Fitting a minibinder to a Fido domain-containing protein

This site posed a mixed chemical problem: a binder had to cover a largely nonpolar helical surface while accommodating the acidic and basic side chains around it. The target was a Fido domain-containing protein from the Terrabacteria group, and the binder was 65 residues long. All structures were models, and every effect on binding was predicted by scoring them, not measured.

Target sequence: MFLRFGGDVYPSLEEKAANLLYFIIKDHPYTDGCKRIAASLFLEFLARNNALYKDGVKIISDGALVAITLMIAESRAEEKEIMVKLVMNFLAM

Starting binder: MKKRRGVDLILALISLLRAARKGKKRFRKEKRKFIKRFEKNNSERELRLFLKNAEVIEKEYFGSD

The predicted pose of the binder on its target:
């Protein structure tokens, strides 16, 4: 996971997924359906990395994901770090 | 794991973020409201997660290193 000698810590799967969701929503703030597209890509990313299910249970409900996309969509630009950390916390649950 | 897990938590965090944008006094009031709500609903896990995430918001808005 980490490089053997001193270097930057590579982003976790959760951090990558959180940033993916954040950027898709924020890069397309005026596009209808952007939230559904972002949610779909986010779930596909998790699925491809064998991280969508834990012990046969989906790690995030559809309702929770919709709520997260709304939270990000209404967030201010200076709140990016908060958004990423909140999504990471939900994925680590 | 419940399929509906997390919706109430995220909605509470949305409300808390809106309060933080208005100021520390409103943030603290909203935080206390949701702590009581999660305690009443007897969801220890959701309360713990709310407090963890509320701390993220509080630190970034009102805390400093």
């Amino acid at each position: 996971m980490f490089l053997r000698f001193g270097g930057d810590v590579y982003p976790s799967l959760e951090e990558k997924a959180a940033n993916l969701l954040y950027f898709i929503i924020k890069d397309h703030p005026y596009t209808d359906g952007c939230k559904r597209i972002a949610a779909s890509l986010f779930l596909e990313f998790l699925a491809r990395n064998n991280a969508l299910y834990k012990d046969g249970v989906k790690i995030i409900s559809d309702g929770a994901l919709v709520a997260i996309t709304l939270m990000i969509a209404e967030s201010r630009a200076e709140e990016k770090e908060i958004m990423v950390k909140l999504v990471m916390n939900f994925l680590a649950m | 794991m419940k399929k509906r897990r997390g919706v109430d938590l995220i909605l509470a965090l949305i409300s808390l973020l809106r309060a933080a944008r208005k100021g520390k006094k409103r943030f603290r009031k909203e935080k206390r409201k949701f702590i009581k709500r999660f305690e009443k609903n007897n969801s220890e896990r959701e309360l713990r997660l709310f407090l963890k995430n509320a701390e993220v918001i509080e630190k970034e808005y009102f805390g400093s290193d």

In the starting model, binder helix 1 lay against target Ala64, Ala67, Ile68, Met71 and Phe90 and reached toward Glu74 and Glu79. Binder helix 3 covered target Ile82, Lys85, Leu86 and Asn89. Each mutant was built on the running best and compared with it.

1. Swapping binder lysine 40 to arginine was expected to help. This helix 2 position had no lasting contact with the target as either residue, and the charge stayed the same, so the interface offered no explanation. The mutant became the running best, and Arg40 was carried forward.

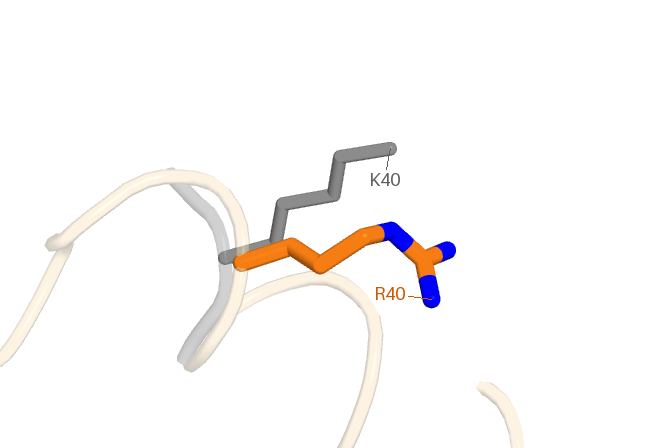
Lysine 40 to arginine, with the old side chain gray and the new one orange; target residues, blue in close-ups, were too distant to draw here. Here and below, any dashes link polar atoms that lie close in one sampled model; only those that persist from model to model count as bonds in the text.

2. With lysine 3 to glutamate, predicted binding was much weaker. Lys3, in the binder's N-terminal loop, had shared a backbone-to-backbone hydrogen bond with target Gly63, whereas Glu3 only grazed target Ser61. Since that bond used no side-chain atoms, the charge reversal probably acted by repositioning the loop.

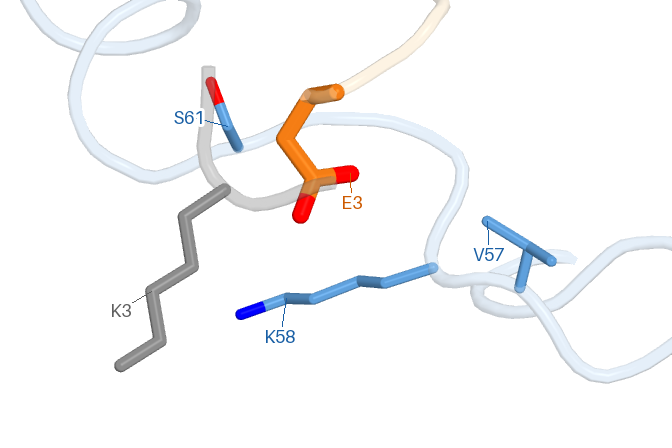
Lysine 3 to glutamate near target Val57, Lys58 and Ser61, with the old binder overlaid on the new pose.

3. Isoleucine 10 to asparagine plus leucine 13 to methionine was strongly disfavored by the calculation. On helix 1, Ile10 had nestled among target Ala64, Ala67, Ile68 and Phe90, and Leu13 had also touched Phe90. The mutant could not be placed reliably. Burying a polar amide in that nonpolar patch was a plausible cause, but neither swap was tested alone.

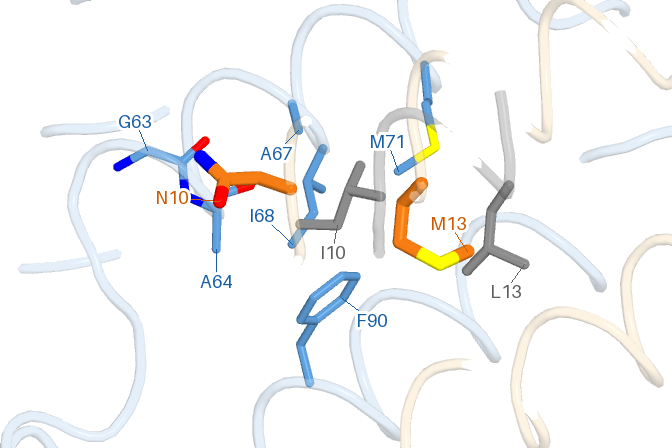
Isoleucine 10 to asparagine and leucine 13 to methionine, near target Ala64, Ala67, Ile68 and Phe90.

4. Predicted affinity decreased with leucine 17 to valine. Leu17 on helix 1 had spanned target Met71 and Met83, while the shorter valine reached only Met71. The binder also shifted, and its Val7 left target Gly63. That wider rearrangement may have contributed to the loss.

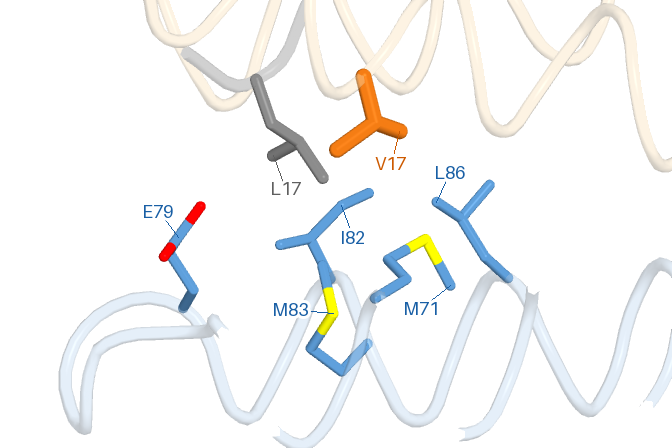
Leucine 17 to valine, near target Met71, Met83 and Leu86.

5. The glutamate 60 to aspartate mutant underperformed in silico. Either residue rested against target Ile82 from helix 3, but nearby binder Val56 lost target Leu86 while other contacts formed. With the charge unchanged, the shorter side chain may have altered how the helix settled.

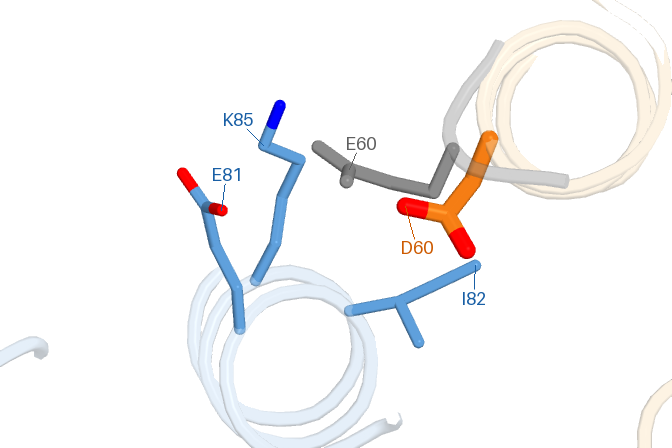
Glutamate 60 to aspartate, beside target Glu81, Ile82 and Lys85.

6. Changing leucine 17 to methionine was expected to hurt badly. Methionine kept target Met71 and Met83 and added Leu86, but binder Val56 lost Leu86 and binder Arg21 stopped leaning on target Arg76. The longer, more flexible chain may have gained its extra reach at its neighbors' expense.

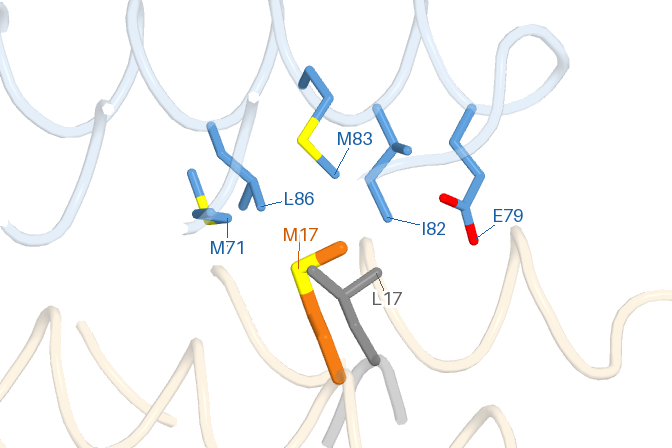
Leucine 17 to methionine, near target Met71, Met83 and Leu86.

7. Lysine 3 to glutamate together with glycine 6 to glutamine left predicted binding about the same. Gly6 in the binder's loop had only brushed target Ala64. Gln6 hydrogen-bonded to target Ile59 and Ser61 and lay against Ala64 and Phe90, while Glu3 bonded to the target's Gly63 backbone. Given how Glu3 fared alone, glutamine apparently compensated, perhaps by anchoring the loop. Neither swap was kept.

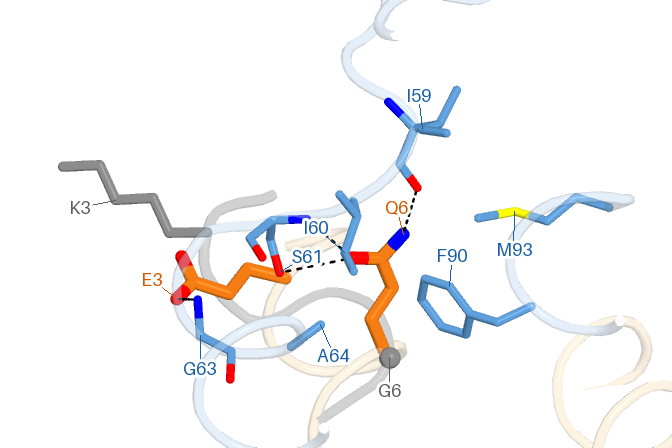
Lysine 3 to glutamate and glycine 6 to glutamine, near target Ile59, Ser61, Gly63 and Phe90.

8. Pairing glycine 6 to glutamine with glutamate 60 to leucine sharply decreased predicted affinity. Gln6 again bonded to target Ile59 and Ser61, and Leu60 touched target Glu79 as well as Ile82. However, the binder moved, separating its Leu13 from target Phe90 and its Leu17 from target Met71. The lost nonpolar packing may have outweighed the new bonds, though neither swap could be blamed individually.

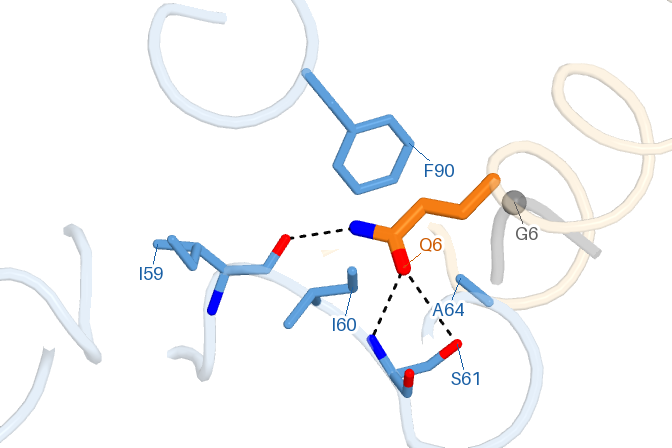
Glycine 6 to glutamine, near target Ile59, Ile60, Ser61 and Phe90.

9. The calculation was essentially indifferent to methionine 1 to proline combined with leucine 17 to isoleucine, and the running best stood. Position 1 made no persistent target contact either way. Like valine, Ile17 kept target Met71 and lost Met83, which suggested that losing Met83 was not the whole reason for valine's result.

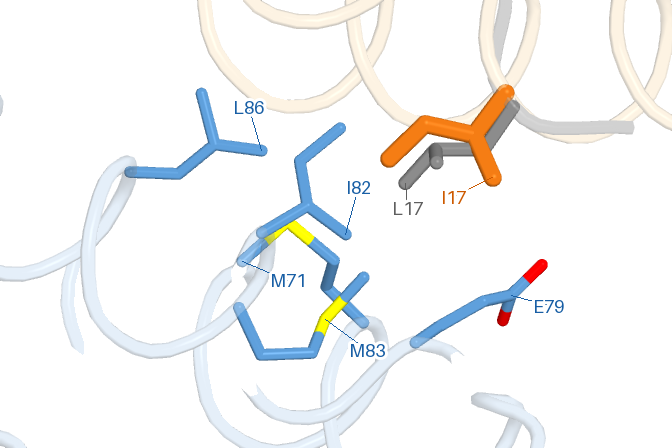
Leucine 17 to isoleucine, near target Met71, Ile82 and Met83.

10. Asparagine 53 to lysine made predicted binding far weaker. From helix 3, Asn53 had sat against target Leu86 and Asn89 and hydrogen-bonded to the latter. With lysine, no trustworthy binding arrangement emerged. A long, charged chain was probably a poor substitute for a compact amide that can both donate and accept hydrogen bonds.

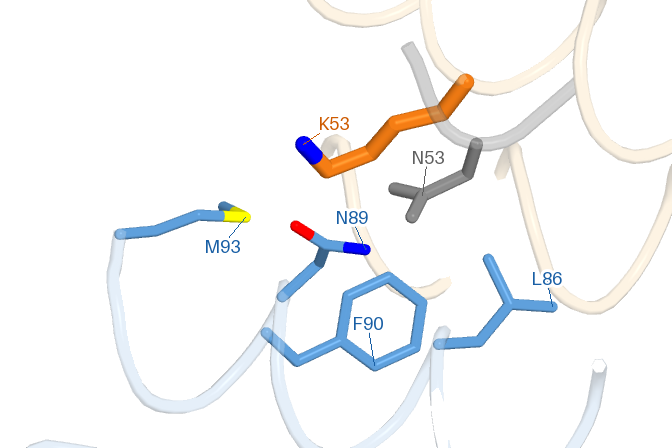
Asparagine 53 to lysine, near target Leu86, Asn89, Phe90 and Met93.

11. The calculation disfavored lysine 3 to leucine. Leucine settled against target Ser61, but the backbone hydrogen bond to target Gly63 disappeared, as it had with glutamate alone. This again suggested that a link between the loop and Gly63 was useful.

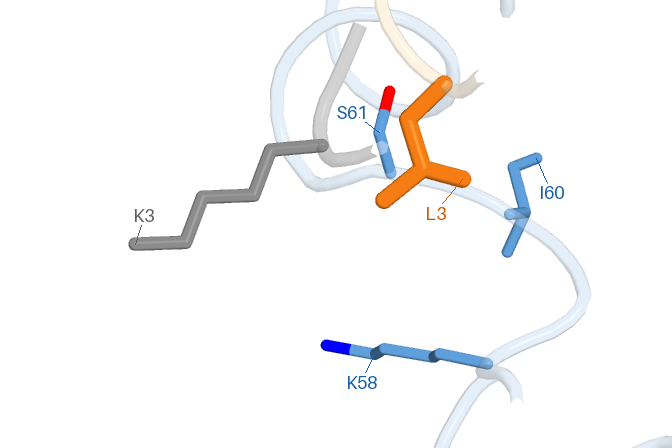
Lysine 3 to leucine near target Lys58, Ile60 and Ser61, with the old binder overlaid on the new pose.

12. Arginine 21 to proline underperformed severely in silico. Arg21 on helix 1 had formed salt bridges with target Glu74 and Glu79 while lying against Arg76, despite their like charges. The mutant's placement was too uncertain to interpret. Proline removed the charge and tends to disrupt helices, and either effect could have been responsible.

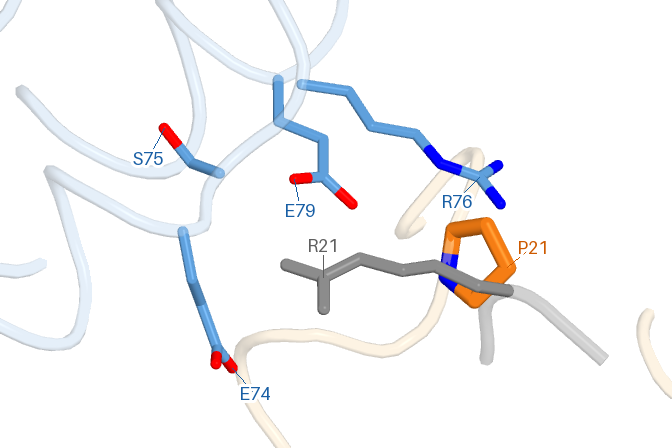
Arginine 21 to proline near target Glu74, Arg76 and Glu79, with the mutant overlaid on the earlier pose.

13. For lysine 3 to glutamate with leucine 17 to isoleucine, predicted affinity fell steeply. The original residues had engaged target Gly63, Met71 and Met83, but the mutant gave no dependable model of the complex. Earlier results made Glu3, here without Gln6, the likelier cause, although isoleucine could have contributed.

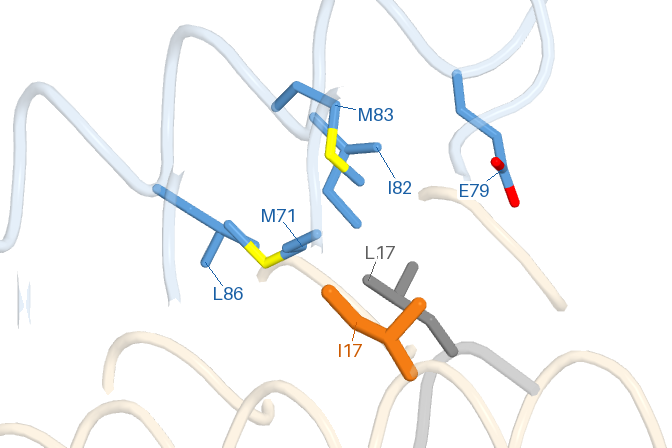
Leucine 17 to isoleucine, with target Met71, Met83 and Leu86.

14. Isoleucine 10 to valine plus leucine 47 to phenylalanine outperformed the running best in silico. The smaller Val10, still branched and nonpolar, retained target Ala64, Ala67, Ile68 and Phe90. Position 47 on helix 3 had no regular target partner before or after. Elsewhere, binder Arg5, Arg45 and Leu49 picked up target Ser61, Met93 and Asn89, respectively, while binder Leu9 lost Met93. A subtly better overall fit was possible, but the credit could not be divided. Both swaps were carried forward.

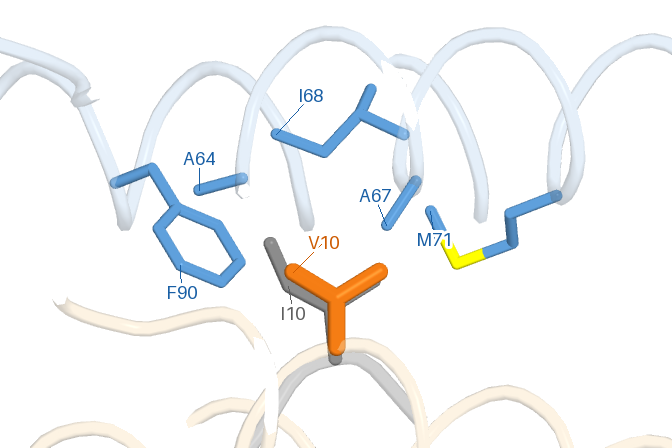
Isoleucine 10 to valine, among target Ala64, Ala67, Ile68, Met71 and Phe90.

15. Arginine 21 to lysine was expected to hurt greatly. Arginine had bridged target Glu74 and Glu79, and the lysine mutant could not be docked with confidence. Positive charge alone thus seemed insufficient. Arginine's longer reach and broad guanidinium group probably let it serve both carboxylates at once.

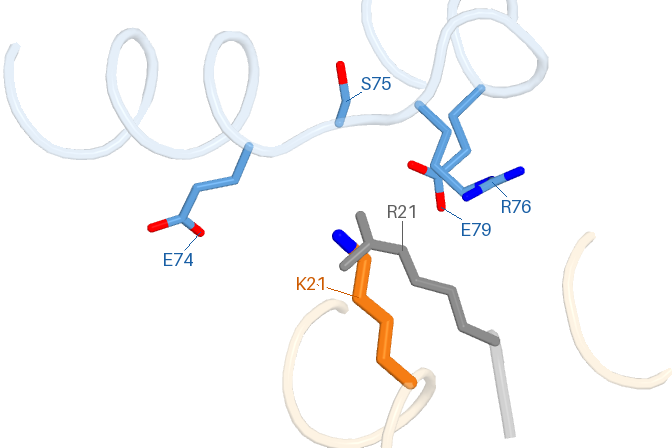
Arginine 21 to lysine, near target Glu74, Ser75, Arg76 and Glu79.

16. Predicted affinity hardly moved with arginine 18 to lysine, which was not kept. Arg18 on helix 1 had formed a salt bridge with target Glu74, whereas lysine found no consistent partner. That bridge appeared dispensable, perhaps because binder Arg21 also engaged Glu74.

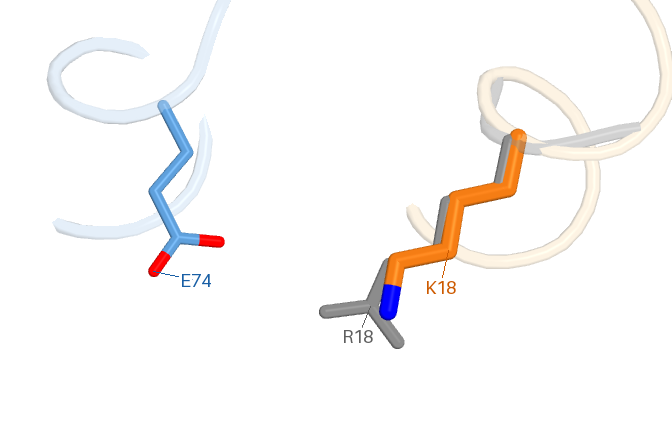
Arginine 18 to lysine, beside target Glu74.

17. Leucine 9 to isoleucine performed on a par with the running best in silico, so leucine stayed. Both isomers touched target Phe90 from helix 1, suggesting that this contact tolerated a change in branching.

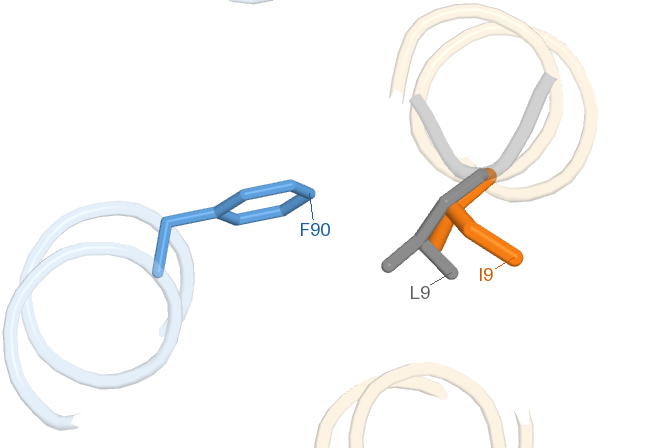
Leucine 9 to isoleucine, beside target Phe90.

18. Glutamate 60 to tyrosine was expected to make little difference. Tyrosine kept target Ile82 and gave up a salt bridge with Lys85, but touched Glu79 and hydrogen-bonded to the Glu78 backbone. Binder Tyr61 lost its own contact with Ile82. Gains and losses may have cancelled, and Glu60 stayed.

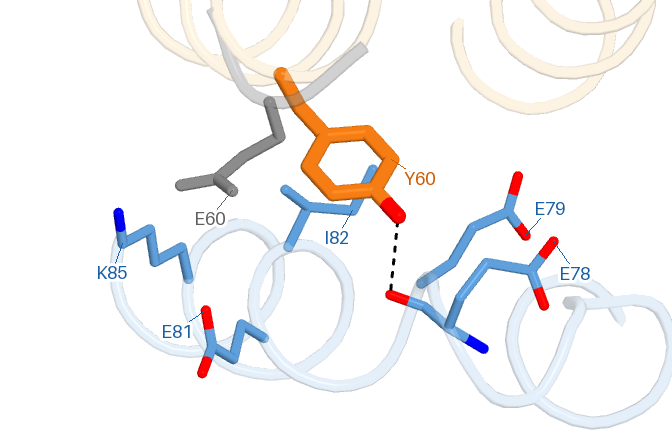
Glutamate 60 to tyrosine, near target Glu78, Glu79, Ile82 and Lys85.

The overall best was mutant 14, which the calculation favored over the start and modelled with a confident interface. It carried lysine 40 to arginine, isoleucine 10 to valine and leucine 47 to phenylalanine.

Final binder: MKKRRGVDLVLALISLLRAARKGKKRFRKEKRKFIKRFERNNSEREFRLFLKNAEVIEKEYFGSD

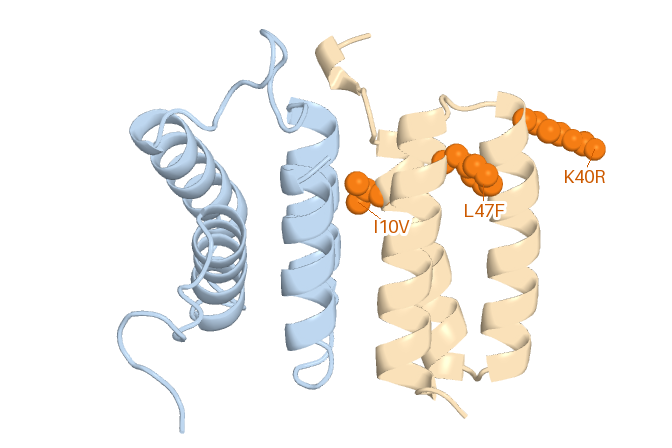
The final complex, with the target pale blue, the binder pale orange and side chains that differ from the start as orange spheres.

For this target, the predictions favored a nonpolar center with specific polar partners around it. On binder helix 1, that meant valine or isoleucine at 10 against target Ala64, Ala67, Ile68 and Phe90, leucine at 17 against Met71 and Met83, and arginine at 21 between Glu74 and Glu79. Elsewhere they favored binder Asn53 paired with target Asn89, and binder Lys3 with its backbone bonded to target Gly63. Binder Val56 and Tyr61 covered target Ile82 but were never varied.

The calculation tolerated isoleucine at binder position 9, lysine at 18 and tyrosine at 60. It disfavored valine or methionine at 17, lysine or proline at 21, lysine at 53, aspartate at 60, lone swaps of Lys3 to glutamate or leucine, and the double mutant that put asparagine into the nonpolar center.